A minibinder for the HAD hydrolase-like protein from Corynebacterium

Target, HAD hydrolase-like protein (the sequence may be one domain of it): MARTYKENLPTPLPGVEGMLKTLHDTGIKVGLTTGFAREIVDIIVTSMGWDNGIIDTVVAGDEVEHGRPEPAQILAVVEKLGVTDKSTVISSGDTEADVRSAQAAGVTSVGVLTGHLTREQFKSLGADHILDSSAKLLDIVGK
Starting binder: VPPLLSAAELLAALLSIFAAFRRGEITAEQARELLRPAFARSRESGEDRYEDAIGDLWPYEDDDGNRNVYLRFSIVVVLPRNARAAQ

The predicted pose of the binder on its target:
């Protein structure tokens, strides 16, 4: 029985794909940052069907000199999307490094509870928002 | 000295770990522990990037015993205020 590597690829967290579709449909721009090198992230993005414009840009790990907690990947998204006012930028992730990266970039930081960190740990880090999941980003986008 | 894994070879190694996890052959913790040596043998590890990439992957078994490997990419959203100001 042939095993397709698609069946073993990682999948988005529940509700994230629906959230991304809603952002796209409302004209809100989306960037992804990842530790994966460009070649691997392109395979993953294509396998999810996210090469259809639902994601406006992706910044791979090998495209910056230093990853999280350094701000370089977020700043690359900001530049690629032509952002002039960083107060319009929200960056979310489930690690300490994600919050620190957003803070260093000077953008709104969102800690999400899908990883190892607790709400209290994100409060201690000074995250601007804490959400149960990235799928809940719509809860803060209209504000 | 054996050559470092290509991106395709690294992906195949990762998928093998994920398949073993999904089949119940290893625990989520064991799957997470196997990610690091797989990345260390790859070209991605030659730039000291693999900890960030490992952090994007989450082998997880829920309370009902369902096994998934989740992607945890960081998501950056740009509110339309810039776009509305331009319109």
């Amino acid at each position: 029985m042939a095993r397709t590597y698609k069946e073993n690829l990682p999948t988005p967290l529940p509700g994230v794909e629906g959230m991304l579709k809603t952002l796209h449909d409302t004209g809100i721009k989306v960037g992804l940052t990842t530790g994966f090198a460009r070649e691997i992230v392109d395979i993953i993005v294509t396998s999810m069907g996210w090469d259809n414009g639902i994601i406006d840009t992706v910044v791979a790990g090998d495209e910056v000199e230093h990853g999280r907690p350094e701000p370089a990947q977020i700043l690359a998204v900001v530049e690629k999307l032509g952002v002039t006012d960083k107060s319009t930028v929200i960056s979310s992730g489930d690690t300490e490094a994600d919050v620190r990266s957003a803070q260093a970039a000077g953008v709104t930081s969102v800690g999400v509870l899908t990883g190892h960190l607790t709400r209290e740990q994100f409060k201690s880090l000074g995250a601007d928002h804490i959400l149960d999941s990235s799928a809940k980003l719509l809860d803060i986008v209209g504000k | 000295v054996p050559p470092l894994l290509s991106a395709a070879e690294l992906l195949a190694a990762l998928l093998s770990i994920f398949a073993a996890f999904r089949r119940g052959e290893i625990t989520a913790e064991q799957a997470r522990e196997l990610l690091r040596p797989a990345f260390a043998r790859s070209r991605e590890s030659g730039e000291d990037r693999y900890e960030d990439a490992i952090g994007d992957l989450w082998p997880y078994e829920d309370d009902d015993g369902n096994r998934n490997v989740y992607l945890r990419f960081s998501i950056v959203v740009v509110l339309p205020r810039n776009a509305r100001a331009a319109q």

Nothing here was tested in the laboratory: the structures are computed, and every effect on binding is a model's prediction.

1. True or false: R49E + V77E + L79K makes the binder a weaker binder of the target, by prediction? In the starting design, R49 on helix 3 hydrogen-bonds through its side chain to the backbone of target G61, V64 and E65. V77, in strand 3, pairs backbone to backbone with I90. L79, just after that strand, pairs with T88 and lies against T88, I90 and V141.
Result: True, it is predicted to become weaker, so the starting design remains the best so far. E49 has no steady contact. E77 and K79 keep their backbone pairing, but E77 now sits against L23 and L137, and K79 loses I90 and V141. Placing charge among greasy residues is a likely cost, though the three mutations are not separated.

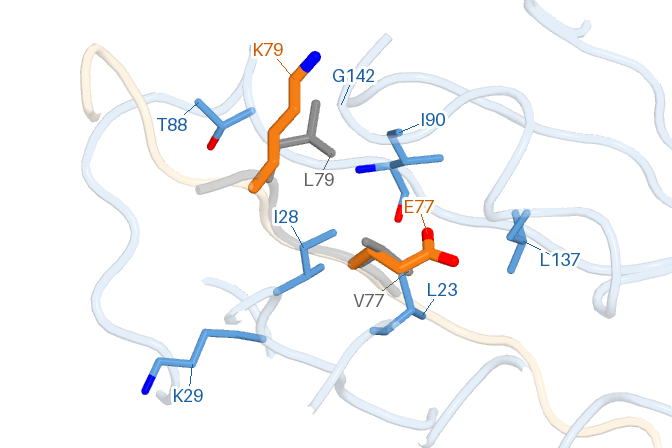
Close-up of V77E and L79K near target L23, I28, T88, I90 and L137, with the old side chains gray, the new ones orange and the target's residues blue. Only one of the repeated predictions is pictured each time, with dashes for its possible hydrogen bonds; the text goes by what most predictions agree on, which may be fewer bonds.

2. Should I expect A19G + R22M + V78F to leave binding to the target intact, or change it? On helix 1, A19 lies lightly near target N8, while R22 touches N8 and hydrogen-bonds to the backbone of N8 and L9. V78, in strand 3, pairs with the backbone of K29 and rests on V83.
Result: Change it, much for the worse, the model predicts; the starting design stays the best so far. The modelled complex is too uncertain for its contacts to be read, so the cause stays open.

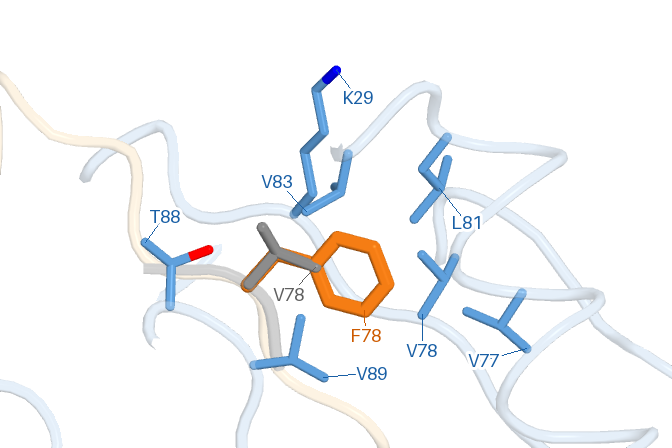
Close-up of V78F, with target K29, V77, L81, V83 and T88.

3. Verdict on A7N + R84H + A86L? A7, on helix 1, rests on target E39 and I40. R84 and A86, in the C-terminal tail, have no steady contact.
Result: Beneficial, by prediction, and all three mutations carry forward in a new best design. N7 keeps E39 and I40, H84 only grazes K143, and L86 still touches nothing steadily. Elsewhere, L71 gains T11, while L79 exchanges T88 for I28. These small shifts do not clearly explain the gain.

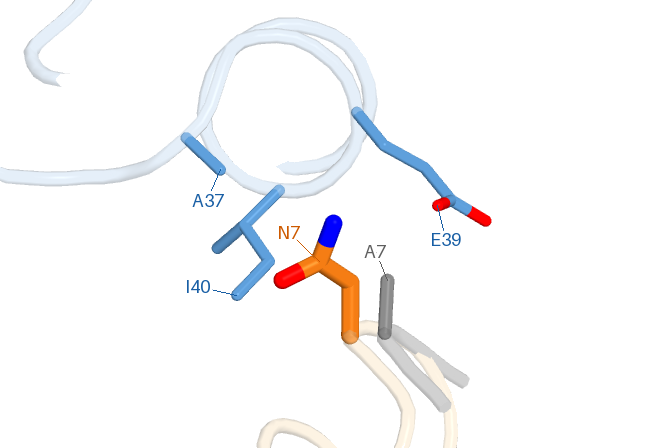
Close-up of A7N, with target A37, E39 and I40.

4. How would you characterise the impact of L79V + Q87L on the bound state? L79 now touches target I28 and V141 and pairs with the backbone of T88. Q87, the last residue, has no steady contact.
Result: The bound state is predicted to be essentially unaltered, and the best design so far is kept. V79 holds the T88 pairing and V141 but exchanges I28 for I90; L87 reaches T26, L138 and V141. Valine is smaller than leucine but equally greasy, which may be why the change is tolerated.

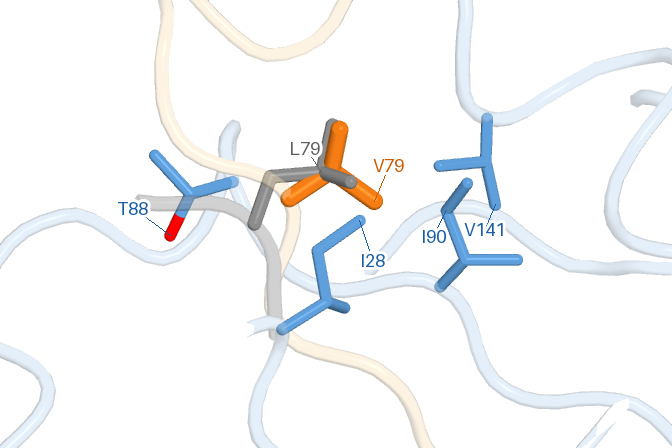
Close-up of L79V, with target I28, T88, I90 and V141.

5. True or false: D52H + L57K makes the binder a weaker binder of the target, by prediction? D52, on helix 3, forms a salt bridge with target R68 and a side-chain hydrogen bond to its backbone. L57, in strand 1, packs against P10 and F36.
Result: True, it is predicted to become weaker, and neither mutation is kept. H52 still hydrogen-bonds to R68's backbone but loses the salt bridge, even as the binder's E47 gains one with R68. K57 leaves P10 and F36 for G115 and H116. Losing an acid beside R68 and a greasy contact at P10 and F36 plausibly accounts for it, in unknown shares.

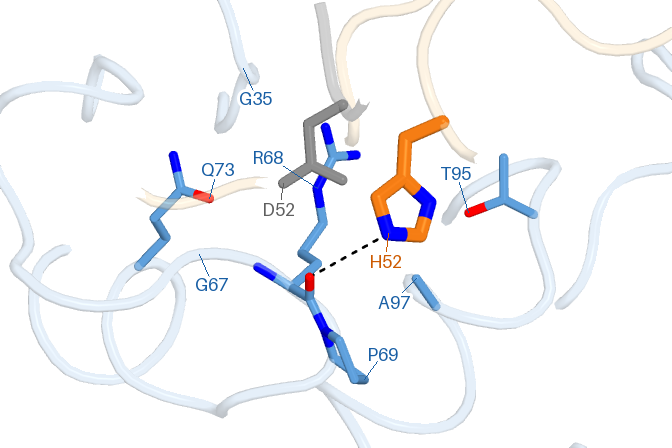
Close-up of D52H, with target G35, R68, Q73 and A97.

6. Should I expect A8S + R22V to leave binding to the target intact, or change it? Both residues are on helix 1. In the model of the best design so far, A8 only brushes target E39, and R22 makes light contact with E7 and N8.
Result: Change it, for the worse, according to the prediction; the best design so far stands. S8 still brushes E39, while V22 moves to a faint contact with R3. Valine lacks arginine's charge and hydrogen-bonding groups, a possible reason, although A8S came along with it.

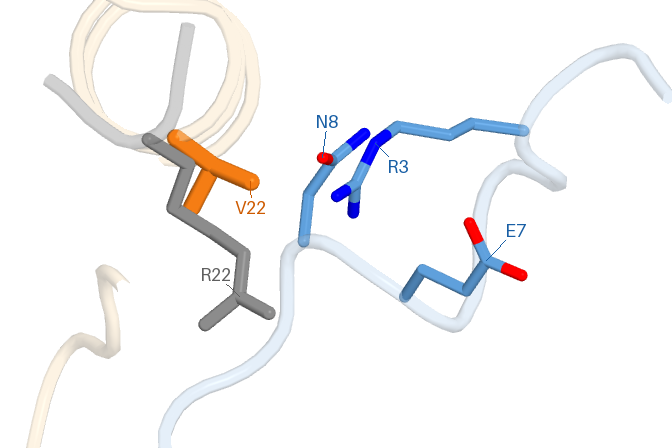
Close-up of R22V, with target R3, E7 and N8.

7. Verdict on N7L + L79V + Q87W? N7 lies against target E39 and I40, L79 touches I28 and V141 while pairing with T88, and Q87 is free of steady contact.
Result: Detrimental, by prediction, so all three are dropped. L7 moves to A37, V79 behaves as in trial 4, and W87 reaches T26 and V141. L71 also loses T11 and I44. Since L79V was nearly neutral beside Q87L, N7L and Q87W are the likelier sources of the loss, but this trial cannot choose between them.

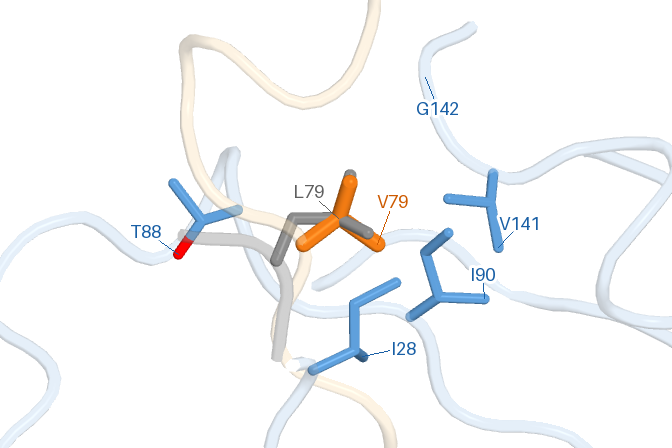
Close-up of L79V in the company of N7L and Q87W, with target I28, T88, I90, V141 and G142.

8. How would you characterise the impact of L15Y + F18Y + F73Q on the bound state? On helix 1, L15 packs against target Y5, N8 and L9, and F18 lightly meets N8 and P10. F73, at the end of strand 2, fills a greasy pocket of L32, T34, F36 and V41.
Result: The bound state is predicted to be strongly destabilised, and the best design so far is unchanged. Q73 keeps only L32, Y15 loses L9, and Y18 has no steady contact. A polar glutamine suits that pocket poorly, a probable factor, but the tyrosines may contribute.

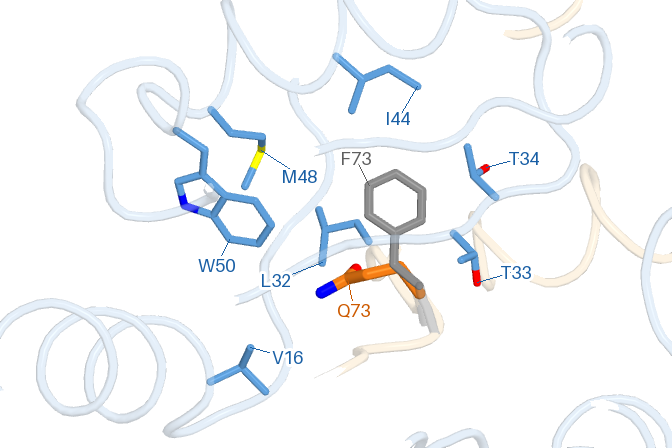
Close-up of F73Q, with target V16, L32, T34, I44, M48 and W50.

9. True or false: L79M + R81K makes the binder a weaker binder of the target, by prediction? L79 touches target I28 and V141 and pairs with T88; R81, in the following loop, hydrogen-bonds to T84.
Result: False; binding is predicted to barely shift, and the best design so far is retained. M79 keeps the pairing and packs on T88, I90 and V141, while K81 only grazes T88. Methionine is also greasy and similar in size to leucine, which may explain the tolerance.

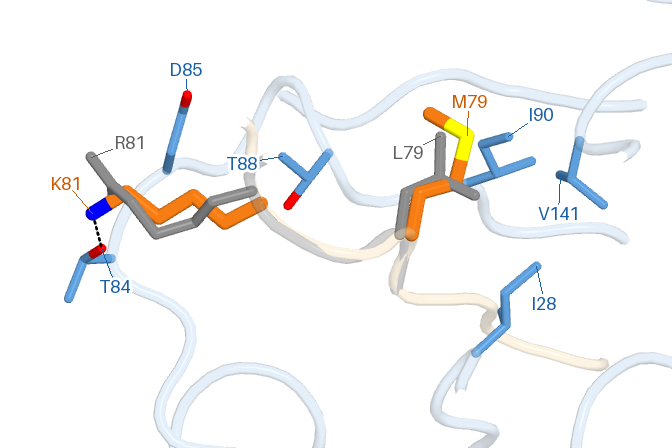
Close-up of L79M and R81K, with target I28, T84, T88, I90 and V141.

10. Should I expect L15I + V76K to leave binding to the target intact, or change it? L15 packs against target Y5, N8 and L9. V76, in strand 3, pairs with the backbone of G31 and touches V77.
Result: Leave it about intact, the model predicts; neither mutation is carried forward. I15 retains Y5 and L9. K76 keeps its pairing, hydrogen-bonds to S91 and lies along G31, T33, I74 and V77. Lysine's long chain seems able to find polar company here, yet the added contacts bring no predicted gain.

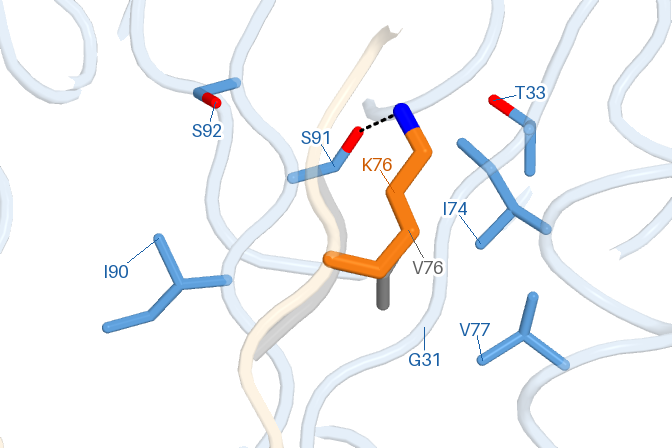
Close-up of V76K, with target G31, T33, I74, V77 and S91.

11. Verdict on F18L + A53E + L79N? F18 lightly meets target N8 and P10; A53, on helix 3, packs against G35 and F36; L79 touches I28 and V141 and pairs with T88.
Result: Strongly detrimental, by prediction, leaving the best design so far in place. L18 keeps only a light touch on N8. E53 still meets G35 and F36, and N79 keeps its pairing, touches I90 and V141, and hydrogen-bonds to the backbone of G142. With so much contact preserved, the contacts do not explain so large a loss.

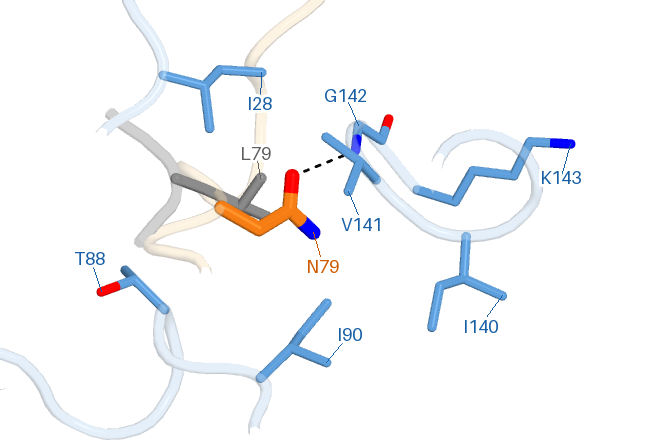
Close-up of L79N, with target I28, T88, I90, V141 and G142.

12. How would you characterise the impact of L14E + A53G on the bound state? L14, on helix 1, brushes target F36, and A53 packs against G35 and F36.
Result: The bound state is predicted to be destabilised, and both mutations are set aside. E14 still brushes F36, but G53 has no steady contact. On helix 1, N7 loses E39, L10 loses I40, and L11 exchanges I43 for I40. Glycine has no side chain to meet F36, one possible reason, though L14E may matter as much.

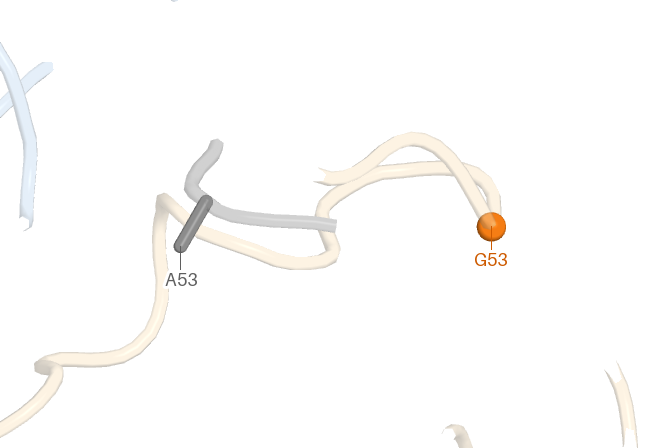
Close-up of A53G, with the old binder laid onto the new pose and no target residue close enough to be drawn.

13. True or false: S74P + A83L makes the binder a weaker binder of the target, by prediction? S74, in the loop before strand 3, pairs with the backbone of target T33 and hydrogen-bonds to R68 and D98. A83, in the tail, has no steady contact.
Result: False, it is predicted to become stronger, and both mutations enter the best design so far. P74 keeps the T33 pairing and packs on R68, but the hydrogen bonds to R68 and D98 are gone. L83 still lacks steady contact. Proline's rigidity might help hold the loop; the contacts alone do not account for the gain.

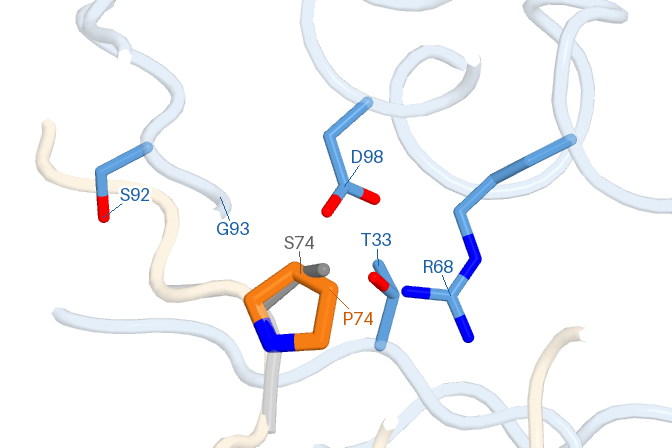
Close-up of S74P, with target T33, R68, S92 and D98.

14. Should I expect F39M + L71N + P80A to leave binding to the target intact, or change it? F39, on helix 2, packs against target F36. L71, in strand 2, pairs with T11 and packs against P10, T11, I44 and M48. P80 rests on I28.
Result: Change it, much for the worse, by prediction; the best design so far stays. M39 keeps F36, and A80 loses I28. N71 keeps the pairing and adds a side-chain hydrogen bond to T11's backbone, but of its greasy partners only M48 remains. Polar asparagine is probably a poor match there, though the other two mutations could share the loss.

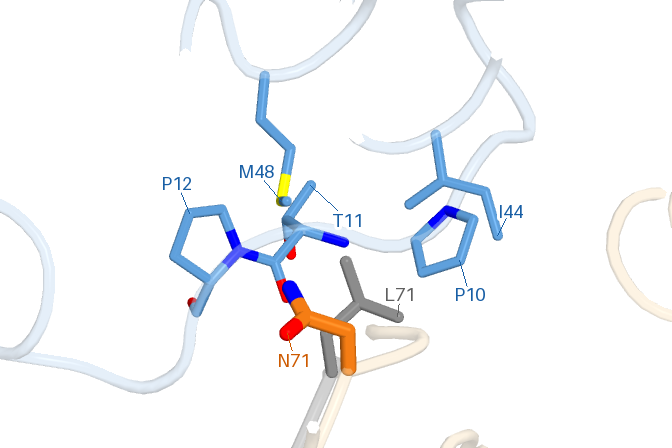
Close-up of L71N, with target P10, T11, I44 and M48.

15. Verdict on T27S + E51R? T27, in the loop after helix 1, and E51, on helix 3, both lack steady contact with the target.
Result: Neutral, by prediction, and the best design so far is not replaced. S27 and R51 remain out of contact. Nearby, R49 gains G61 and D62, while L79 loses T88. Distance from the target probably explains the small effect.

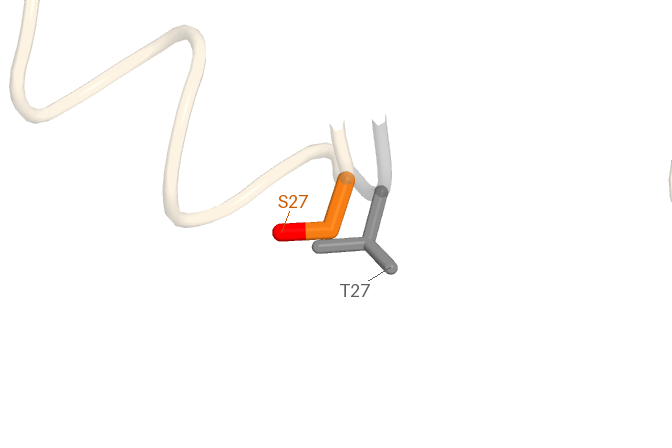
Close-up of T27S, with no target residue close enough to be drawn.

16. How would you characterise the impact of A8R + L15M + R32E on the bound state? A8 has no steady contact in the current model, L15 packs against target Y5, N8 and L9, and R32, on helix 2, touches nothing.
Result: The bound state is predicted to be stabilised, and all three mutations join the best design so far. R8 forms a salt bridge with E39, M15 keeps all three of its partners, and E32 stays free. Opposite charges at R8 and E39 offer the plainest explanation, but the mutations were not tried apart.

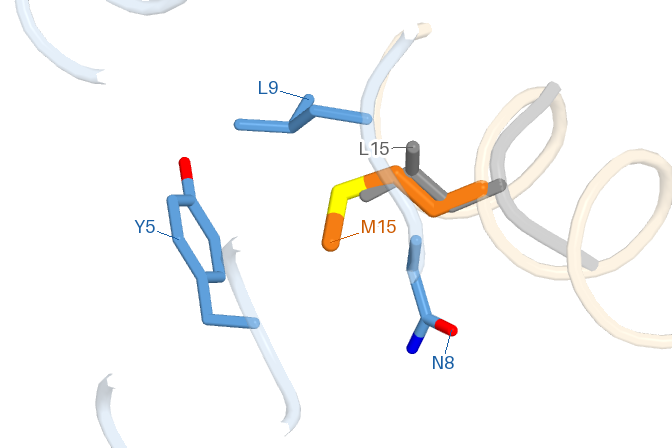
Close-up of L15M, with target Y5, N8 and L9.

17. True or false: L71I + A85I makes the binder a weaker binder of the target, by prediction? L71 pairs with target T11 and packs against P10, I44 and M48. A85, in the tail, has no steady contact.
Result: False, it is predicted to become stronger, giving a new best design with both mutations. I71 keeps its partners and adds F36; I85 now packs against I90 and T108. The extra greasy contact at both sites is a reasonable explanation, with the shares unknown.

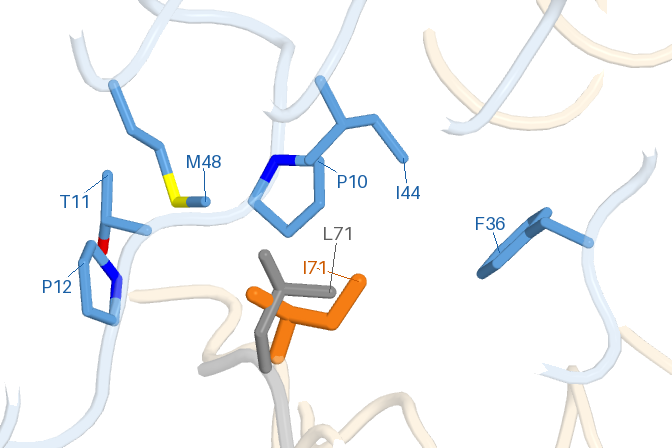
Close-up of L71I, with target P10, T11, F36, I44 and M48.

18. Should I expect W58I + I71F + V76I to leave binding to the target intact, or change it? W58, in strand 1, packs against target L13. I71 pairs with T11 and packs against P10, F36, I44 and M48. V76 pairs with G31 and touches V77.
Result: Change it, for the worse, the model predicts, and the best design so far stands. I58 only brushes L13. F71 gains L32 and T34, and I76 gains G31, I74 and S91, but F73 loses T34 and V41, and R72 loses the backbone of T114. The bulk of F71 may crowd F73, though W58I could also be responsible.

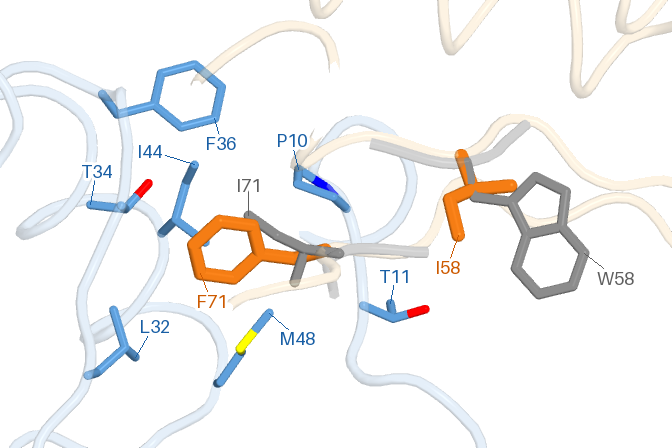
Close-up of W58I and I71F, with target P10, L32, F36, I44 and M48.

The overall best is the design from trial 17, predicted to bind far better than the start. It carries A7N, A8R, L15M, R32E, L71I, S74P, A83L, R84H, A85I and A86L.

Final binder: VPPLLSNRELLAALMSIFAAFRRGEITAEQAEELLRPAFARSRESGEDRYEDAIGDLWPYEDDDGNRNVYIRFPIVVVLPRNLHILQ

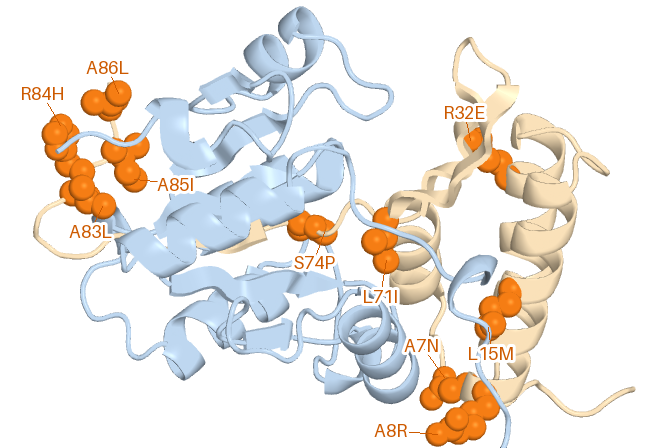
The whole final complex, with the target pale blue, the binder pale orange, and the side chains that differ from the start shown as orange spheres.

What does this target want from a binder? The predictions favor a greasy core at binder positions 71 and 73, facing target P10, L32, F36, I44 and M48. Isoleucine at 71 came with a gain; asparagine and phenylalanine there came with losses, as did glutamine at 73, always alongside other mutations. L57, L10 and L11 extend this greasy surface.

Around it, charge should match charge. D52 and D56 meet R68, R72 meets D94, and R8 meets E39. R49 and R22 hydrogen-bond to the target's backbone, and every set that replaced either was predicted to be worse.

Strand 3 pairs with the target's backbone, so its side chains can vary only within limits. Position 79 tolerates valine or methionine, whereas lysine and asparagine appeared only in losing sets. Position 76 accepts lysine without gain. Small alanine at 53 is the safer choice, since both glutamate and glycine came with losses. In the tail, greasy residues at 83, 85 and 86 all contact the target in the final model, and they arrived in sets that improved the prediction.

What to avoid, then, is charge or polarity in the greasy core, loss of the arginines and aspartates that meet the target, and extra bulk at 71. Because nearly all these lessons come from mutations made together, each is a lead to test singly.